# Mutating a nanobody against a BolA-like protein

The target is a BolA-like protein from the yeast family Debaryomycetaceae.

Target sequence: MSNPSTIIKSSDAPGPIEESIVEKLVNNLNPSYLKIANDSSKHAHHAGIRGATNVTESHFRIEVISNEFEGKNMPTRHRLIYSLLDDELKNKGVHALQMKTKTETESKK

Starting nanobody (VHH): QVQLQESGGGLVQAGGSLRLSCAASGSVTFILDAGWYRQAPGKQRELLASISLDDRTNYADSVKDRFTISRDNAKNTVYLQINSLKPEDTAVYYCNSVLLEDDYIIARYWGQGTQVTVSS

Modelled complex:
Amino acid sequence: MSNPSTIIKSSDAPGPIEESIVEKLVNNLNPSYLKIANDSSKHAHHAGIRGATNVTESHFRIEVISNEFEGKNMPTRHRLIYSLLDDELKNKGVHALQMKTKTETESKK
Amino acid sequence: QVQLQESGGGLVQAGGSLRLSCAASGSVTFILDAGWYRQAPGKQRELLASISLDDRTNYADSVKDRFTISRDNAKNTVYLQINSLKPEDTAVYYCNSVLLEDDYIIARYWGQGTQVTVSS
């Protein structure tokens, strides 16, 4: 029986870094809902990305609903996600992740 | 509006010491990790020291017994104590950090660098 989950990617053909992020979040958080948007085009000419080799998959917005967040405050949830995506942030040129995290209970109230 | 700013560089005689600071300013909740790098003219940037979220530190072998990374989370500042300096340590020193901003944004920043020049 497959898990009932909703995964919404940035497009029909997302890049390899987005796919890696989605795979890691799905495998480690078992989310009921995951939405990811690629905001990189909004930031291509900003000082924070100047001289970077990755300008097409550098900025993401992510919404995740997962019961793995139960009992964790917001800093702890973001530390968990940081630990999962360390390679993308350190080595693959992801500059920024904007995160919304909820448990299933939080998402229904 | 978040920035990293290095300070504490300068000219120092061989055998001397400097304390470099890297202050995060803006809407910073806390530092997730940080590292100090250096780059001499014509050379690749090299990692010298890193400090993780749980305060584990790592050092390049070339500086292991002379350099110490630390941080002060209340001031959102990372330090590099650099002792027993040699002319070979002359370089621009950069900090790099992953920060939690506004309680929900994880972003990586580089500072602009601070020059360290060691005279013989």

The target's site spans a helical surface (Pro75, His78, Arg79, Tyr82, Ser83, Leu89, Lys90), the loop residue His95 and a strand from Ala96 to Met99.

All structures and binding outcomes here are predictions, with no experiment behind them. Numbering is sequential along each chain and follows no antibody scheme. Mutations are always in the binder, and each mutant is built on and compared with the best design so far, called the template.

## I105M and A107W

Both mutations enlarge CDR3 side chains in the starting design, which has no reliable docked position. The variant's predicted grip on the target is looser than before. It cannot be placed reliably either, so contacts offer no explanation.

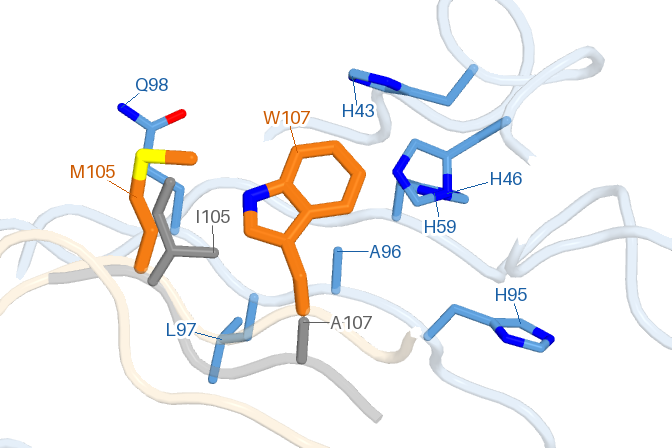
I105M and A107W, with old side chains gray, new ones orange and target residues, including His95 to Gln98, blue. Dashes in these pictures mark polar contacts in a single prediction; a bond that most other predictions lack is treated as absent in the text.

## V98I

Val98 in CDR3, with no assignable contacts, grows by one carbon. The predicted effect on binding is favorable, and this becomes the template. The binder now docks convincingly, with Ile98 against the target's Tyr82 and Lys90. The extra carbon may fill a small gap between the ring and the lysine's hydrocarbon stem.

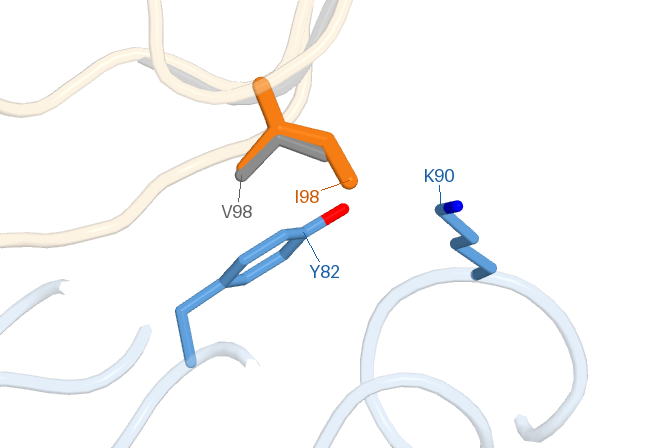
V98I with target Tyr82 and Lys90.

## I105E

Ile105 in CDR3, which rests on target Gln98, becomes glutamate. The modelled interface is plausibly less stable. The docking turns uncertain, perhaps because a charged side chain is costly to shield from water against the strand.

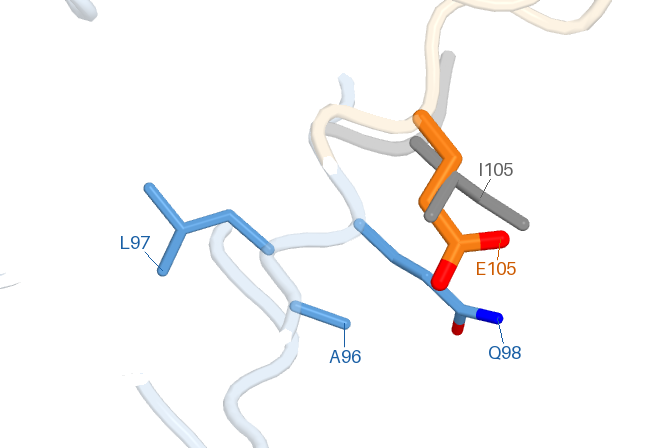
I105E with target Ala96, Leu97 and Gln98.

## L32I and Y104F

Leu32 in CDR1 touches target Tyr82, while Tyr104 in CDR3 lies on target Gln98 and pairs its backbone with Met99. With isoleucine and phenylalanine in their places, predicted binding gets worse. No dependable complex emerges, and either the shifted branch or the missing hydroxyl could be responsible.

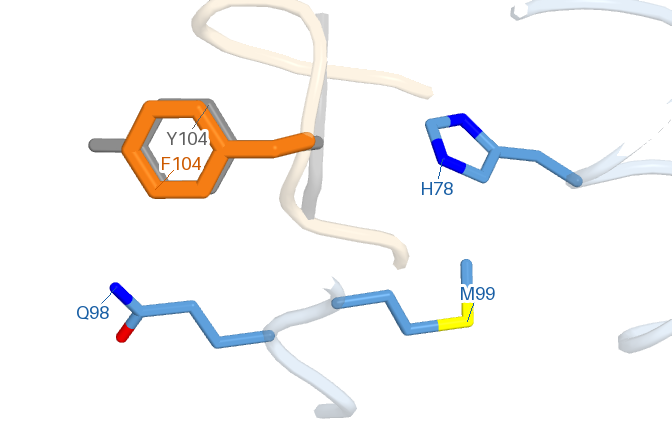
Y104F with target His78, Gln98 and Met99.

## L32I and I105L

Leu32, on target Tyr82, and Ile105, on target Gln98, exchange isomers. The expected effect on affinity is detrimental. Docking is again unresolved. L32I is common to this mutant and the previous one, which makes it a suspect without isolating it.

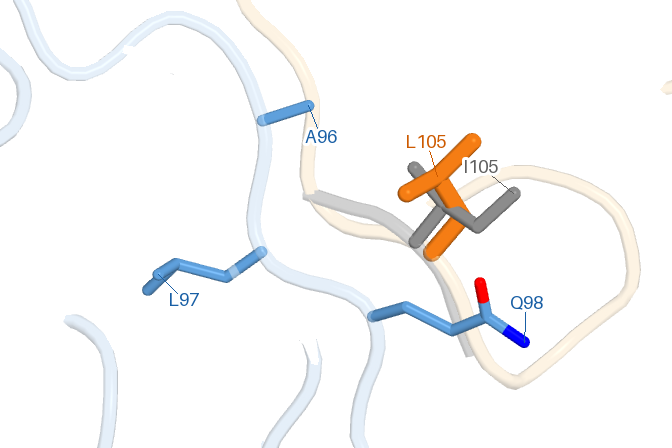
I105L with target Ala96 to Gln98.

## L53M

Leu53 in CDR2 leans on target Arg79. After L53M, the binder is predicted to bind tighter, and the mutation is kept. Met53 reaches the target's Tyr82 and Ser83 as well as Arg79, and binder Thr29 meets target Pro75. A flexible, unbranched chain probably follows the helix surface more closely.

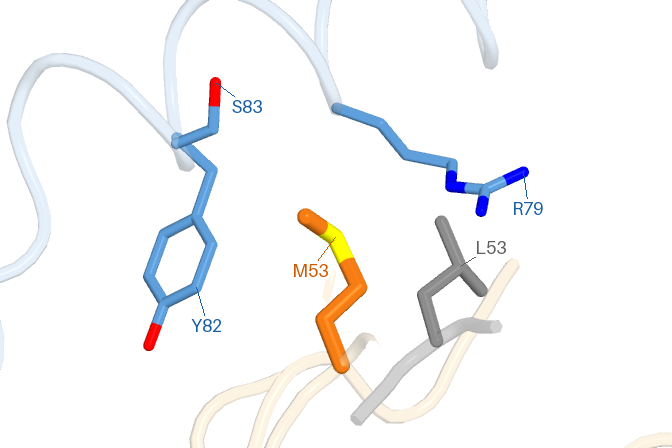
L53M with target Arg79, Tyr82 and Ser83.

## I98W and A107W

Tryptophans replace Ile98, which touches target Tyr82 and Lys90, and Ala107, which touches target Ala96. This variant's modelled grip is far looser. It has no well-defined placement, suggesting that at least one ring is too bulky for its spot.

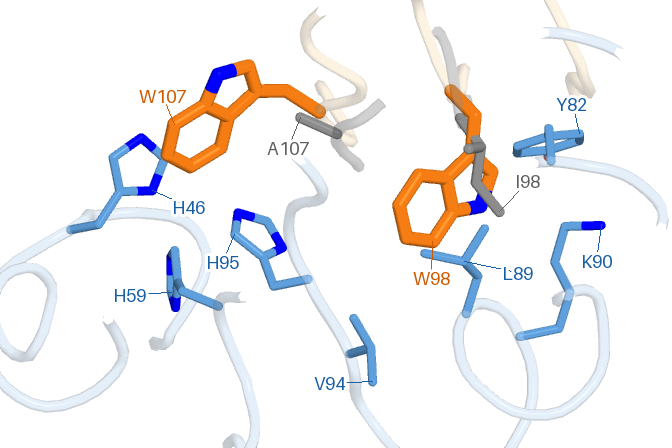
I98W and A107W with target residues including Tyr82, Leu89, Lys90 and His95.

## M53I, I106V and A107G

Met53 covers target Arg79, Tyr82 and Ser83, and Ala107 touches target Ala96. Ile106 in CDR3 contacts target Tyr82, Leu89, Leu97 and Met99 and pairs its backbone with Leu97. The computed effect of the three mutations is strongly detrimental. Reliable docking disappears, plausibly because shorter side chains give up hydrophobic packing, though the blame cannot be divided.

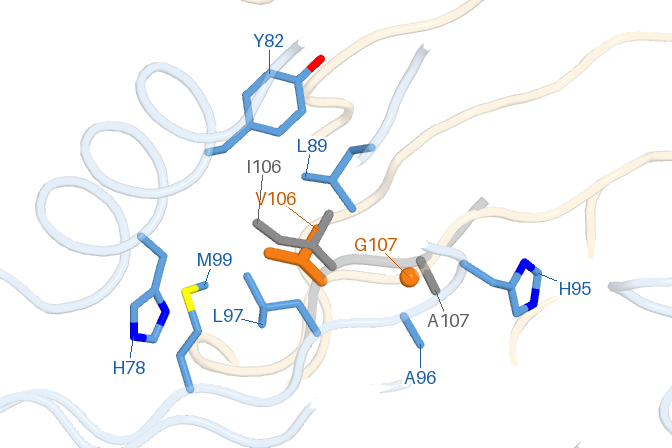
I106V and A107G with target residues including Tyr82, Leu89, Ala96 and Met99.

## F30L, L32G and I98G

Three side chains shrink: Phe30 in CDR1, on target Pro75 and Arg79; Leu32, on target Tyr82; and Ile98, on target Tyr82 and Lys90. The predicted interface is plausibly less stable. The binder finds no clear position, probably because much of its nonpolar surface facing the helix is gone.

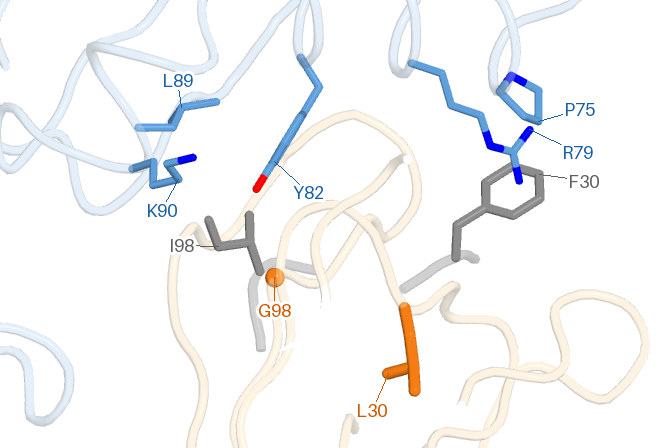
I98G and F30L with target Pro75, Arg79, Tyr82, Leu89 and Lys90.

## D103W, Y104A and I105E

In CDR3, the Asp103 backbone hydrogen-bonds to target His78, Tyr104 and Ile105 touch target Gln98, and Tyr104 pairs with target Met99. With all three replaced, predicted binding gets better, giving a new template.

Trp103 has no persistent contact, Ala104 keeps only the backbone pairing, Glu105 lies on target Gln98, and Ile106 stops packing against target Leu97. These contacts do not explain the gain. Since I105E alone is unfavorable earlier, it may simply be carried along.

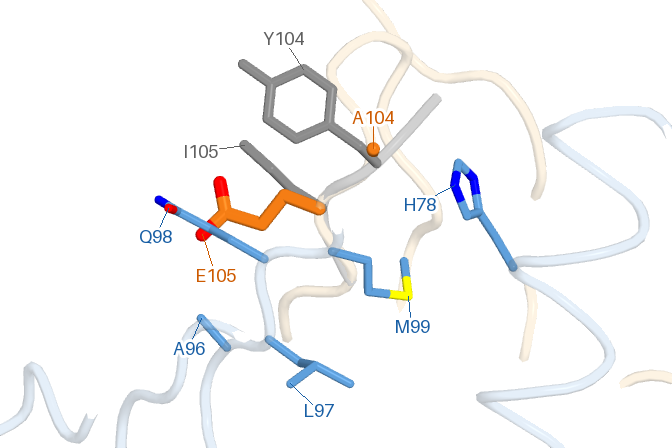
Y104A and I105E with target His78 and Ala96 to Met99.

## D102E, A104G and E105I

Asp102 in CDR3 has no lasting contact, Ala104 pairs with target Met99, and Glu105 touches target Gln98. The expected effect of these mutations on affinity is beneficial, and all three are carried forward. The new residues keep the same contacts, while Ile98 gains target Leu89. Restoring a nonpolar, strand-favoring residue at 105 may contribute.

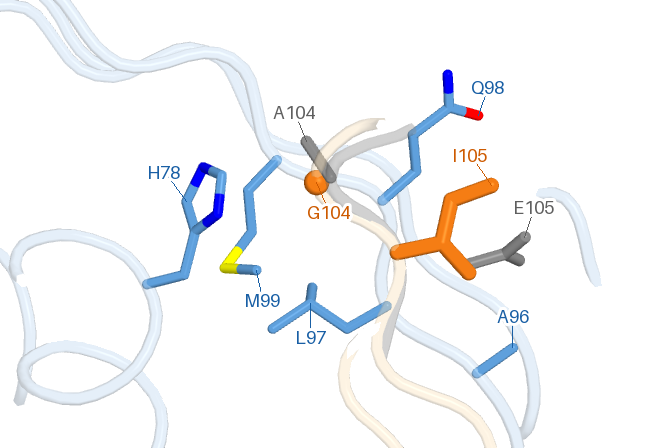
A104G and E105I with target His78 and Ala96 to Met99.

## M53E, G104A and I105E

Met53 now lies on target Arg79 and Tyr82, Gly104 pairs with target Met99, and Ile105 touches target Gln98. After these mutations, the modelled binder likely binds more loosely. Glu53 forms a salt bridge with Arg79 and still touches Tyr82, and positions 104 and 105 keep their partners, but Leu32 loses a contact with target Arg79. The new charge pair apparently cannot offset the combined costs.

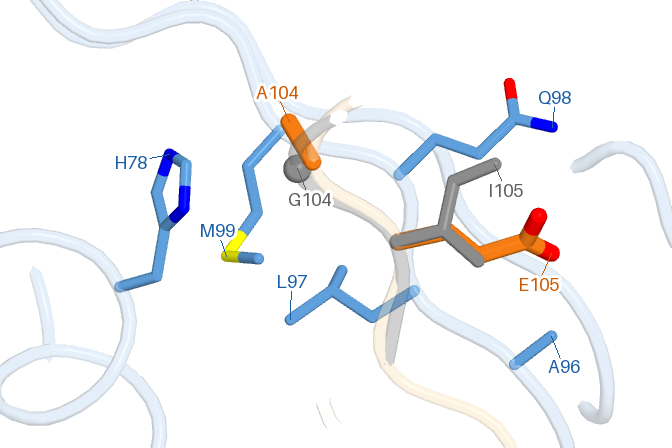
G104A and I105E with target His78 and Ala96 to Met99.

## I105E alongside Gly104

Ile105, on target Gln98, is now mutated alone. The variant's predicted grip is looser than before. Glu105 still touches Gln98, but Gly104 trades its backbone pairing with target Met99 for a hydrogen bond to target His78. Glutamate may unsettle the alignment of CDR3 along the strand.

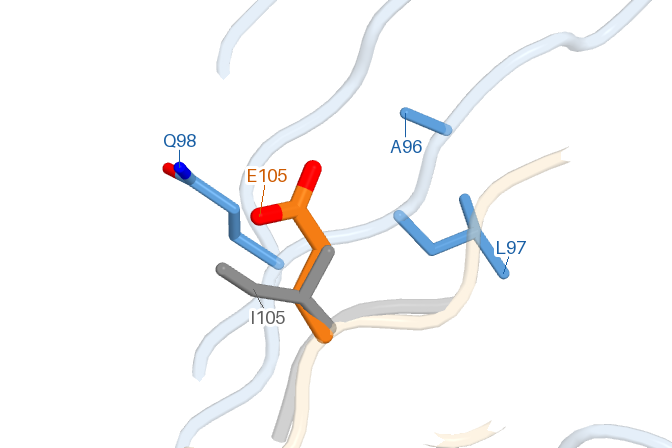
I105E with target Ala96, Leu97 and Gln98.

## D33R and A107T

Asp33 in CDR1 forms a salt bridge with target Lys90, and Ala107 sits on target Ala96. The predicted effect of the pair of mutations is strongly detrimental. Arg33 puts a positive charge beside Lys90, and Thr107 only grazes target His95 and Ala96. Ile98 loses target Lys90, although Ile106 regains target Leu97. Turning attraction into repulsion is a likely cause, but the threonine may also matter.

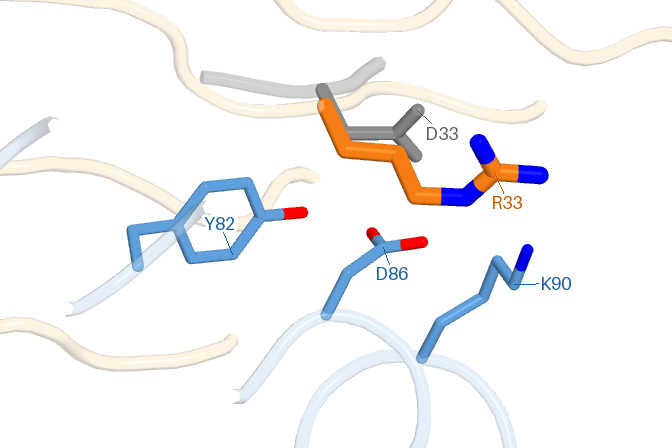
D33R with target Tyr82, Asp86 and Lys90.

## G104N

Gly104, paired with the backbone of target Met99, becomes asparagine. The computed interface is plausibly less stable. Asn104 keeps the pairing and adds contact with target His78, so the contacts do not account for the loss. This version of the loop may benefit from glycine's backbone freedom.

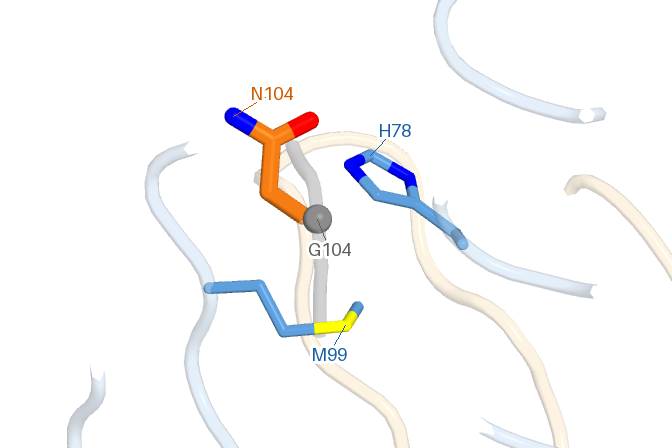
G104N with target His78 and Met99.

## E102D and I105L

Glu102, with no consistent contact, reverts to aspartate, and Ile105, on target Gln98, becomes leucine. Here predicted binding gets better, and the mutant becomes the template. Asp102 stays free and Leu105 stays on Gln98, which gains hydrogen bonds from the backbones of binder Trp103 and Gly104. Leucine's shape may let the loop settle closer, although neither mutation is isolated.

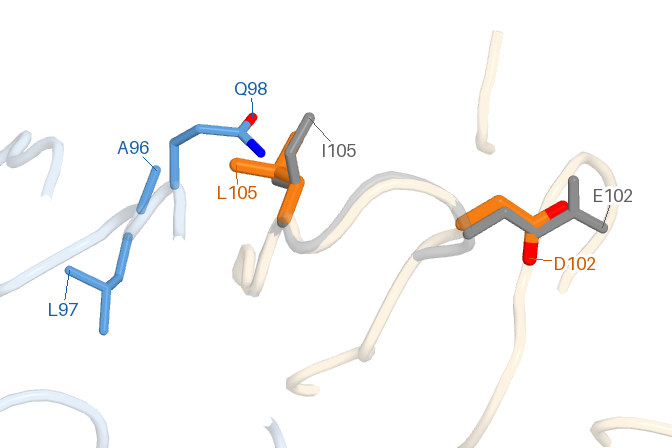
I105L and E102D with target Ala96 to Gln98.

## L32F

Leu32, against target Tyr82, becomes aromatic. The expected effect on affinity is strongly detrimental. Phe32 touches target His78, Arg79 and Tyr82, Asp33 gains packing and a hydrogen bond with Tyr82, and Ile106 reaches His78. However, Ile98 loses target Lys90, Gly104 its bond to target Gln98, and Ile106 its packing on target Met99. The ring seems to gain contact with the helix at the price of displacing CDR3.

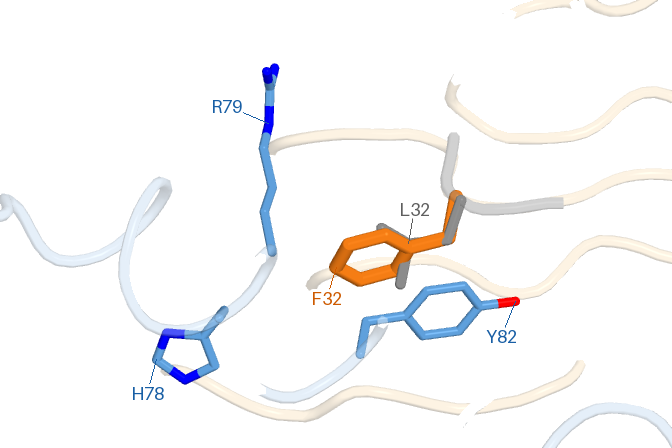
L32F with target His78, Arg79 and Tyr82.

## I98Q and L105Y

Ile98 rests against target Leu89 and Lys90, and Leu105 against target Gln98. After these mutations, the binder is predicted to bind more loosely. Gln98 and Asp33 hydrogen-bond to target Tyr82 and Tyr105 spreads over target Ala96 to Gln98, but binder Arg108 loses its bond to the Lys90 backbone. The new contacts may be a poor substitute for the nonpolar packing of Ile98.

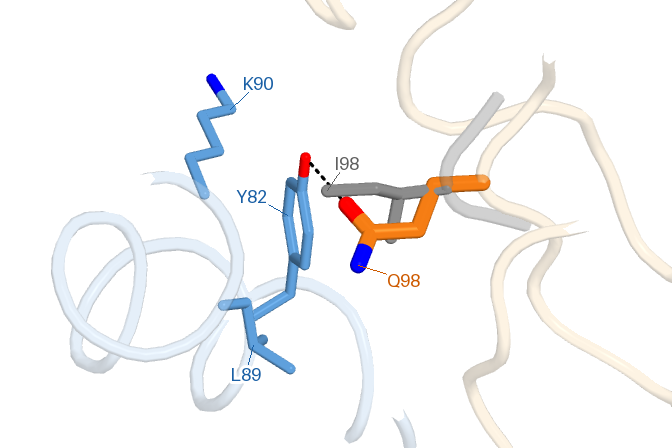
I98Q with target Tyr82, Leu89 and Lys90.

## T29S

Thr29 in CDR1, which touches target Pro75, loses a methyl group. The variant's predicted grip is about as tight as before, and the template stays. Ser29 makes no stable contact, suggesting that this touch on Pro75 contributes little.

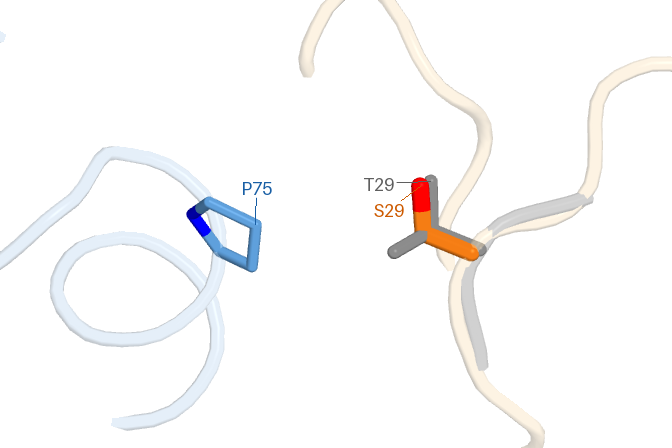
T29S with target Pro75.

## The design with L53M, V98I, D103W, Y104G and I105L

The best design is the template reached with E102D and I105L. It is predicted to bind far better than the start, with a confidently modelled interface.

Final sequence: QVQLQESGGGLVQAGGSLRLSCAASGSVTFILDAGWYRQAPGKQRELLASISMDDRTNYADSVKDRFTISRDNAKNTVYLQINSLKPEDTAVYYCNSILLEDWGLIARYWGQGTQVTVSS

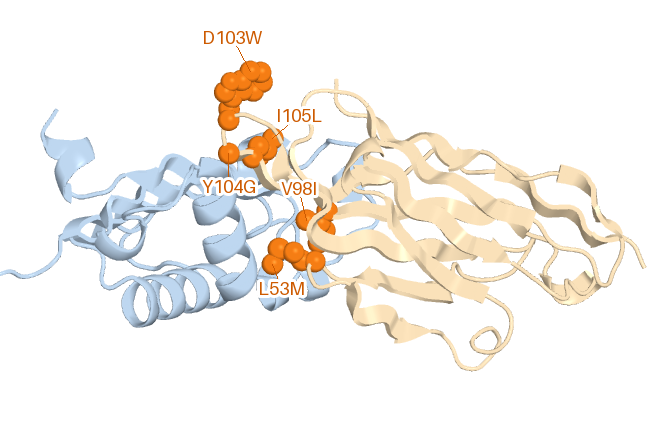
The whole final complex, with the target pale blue, the binder pale orange and side chains that differ from the start as orange spheres.

## What this target wants from a binder

The predictions favor a CDR3 laid along the target's strand, with the backbones of binder Gly104, Ile106 and Arg108 paired to target Met99, Leu97 and His95. They favor glycine at 104, leucine or isoleucine at 105 over target Gln98, and Ile106 bridging target Tyr82, Leu89 and Met99. Alanine at 107 appears suitable, though it is never varied alone.

On the helical surface, they favor medium-sized nonpolar side chains: Leu32 on target Tyr82, Met53 across target Arg79 and Tyr82, and Ile98 on target Leu89 and Lys90. Binder Phe30 and Leu100 add packing, and Asp33 supplies a negative charge for target Lys90.

They argue against phenylalanine at binder position 32, asparagine at 104 and glutamate at 105. Combined mutants also cast doubt on a positive charge at 33 and on bulky, polar or absent side chains at 98. Extra contacts do not ensure better predicted binding, especially when they disturb CDR3.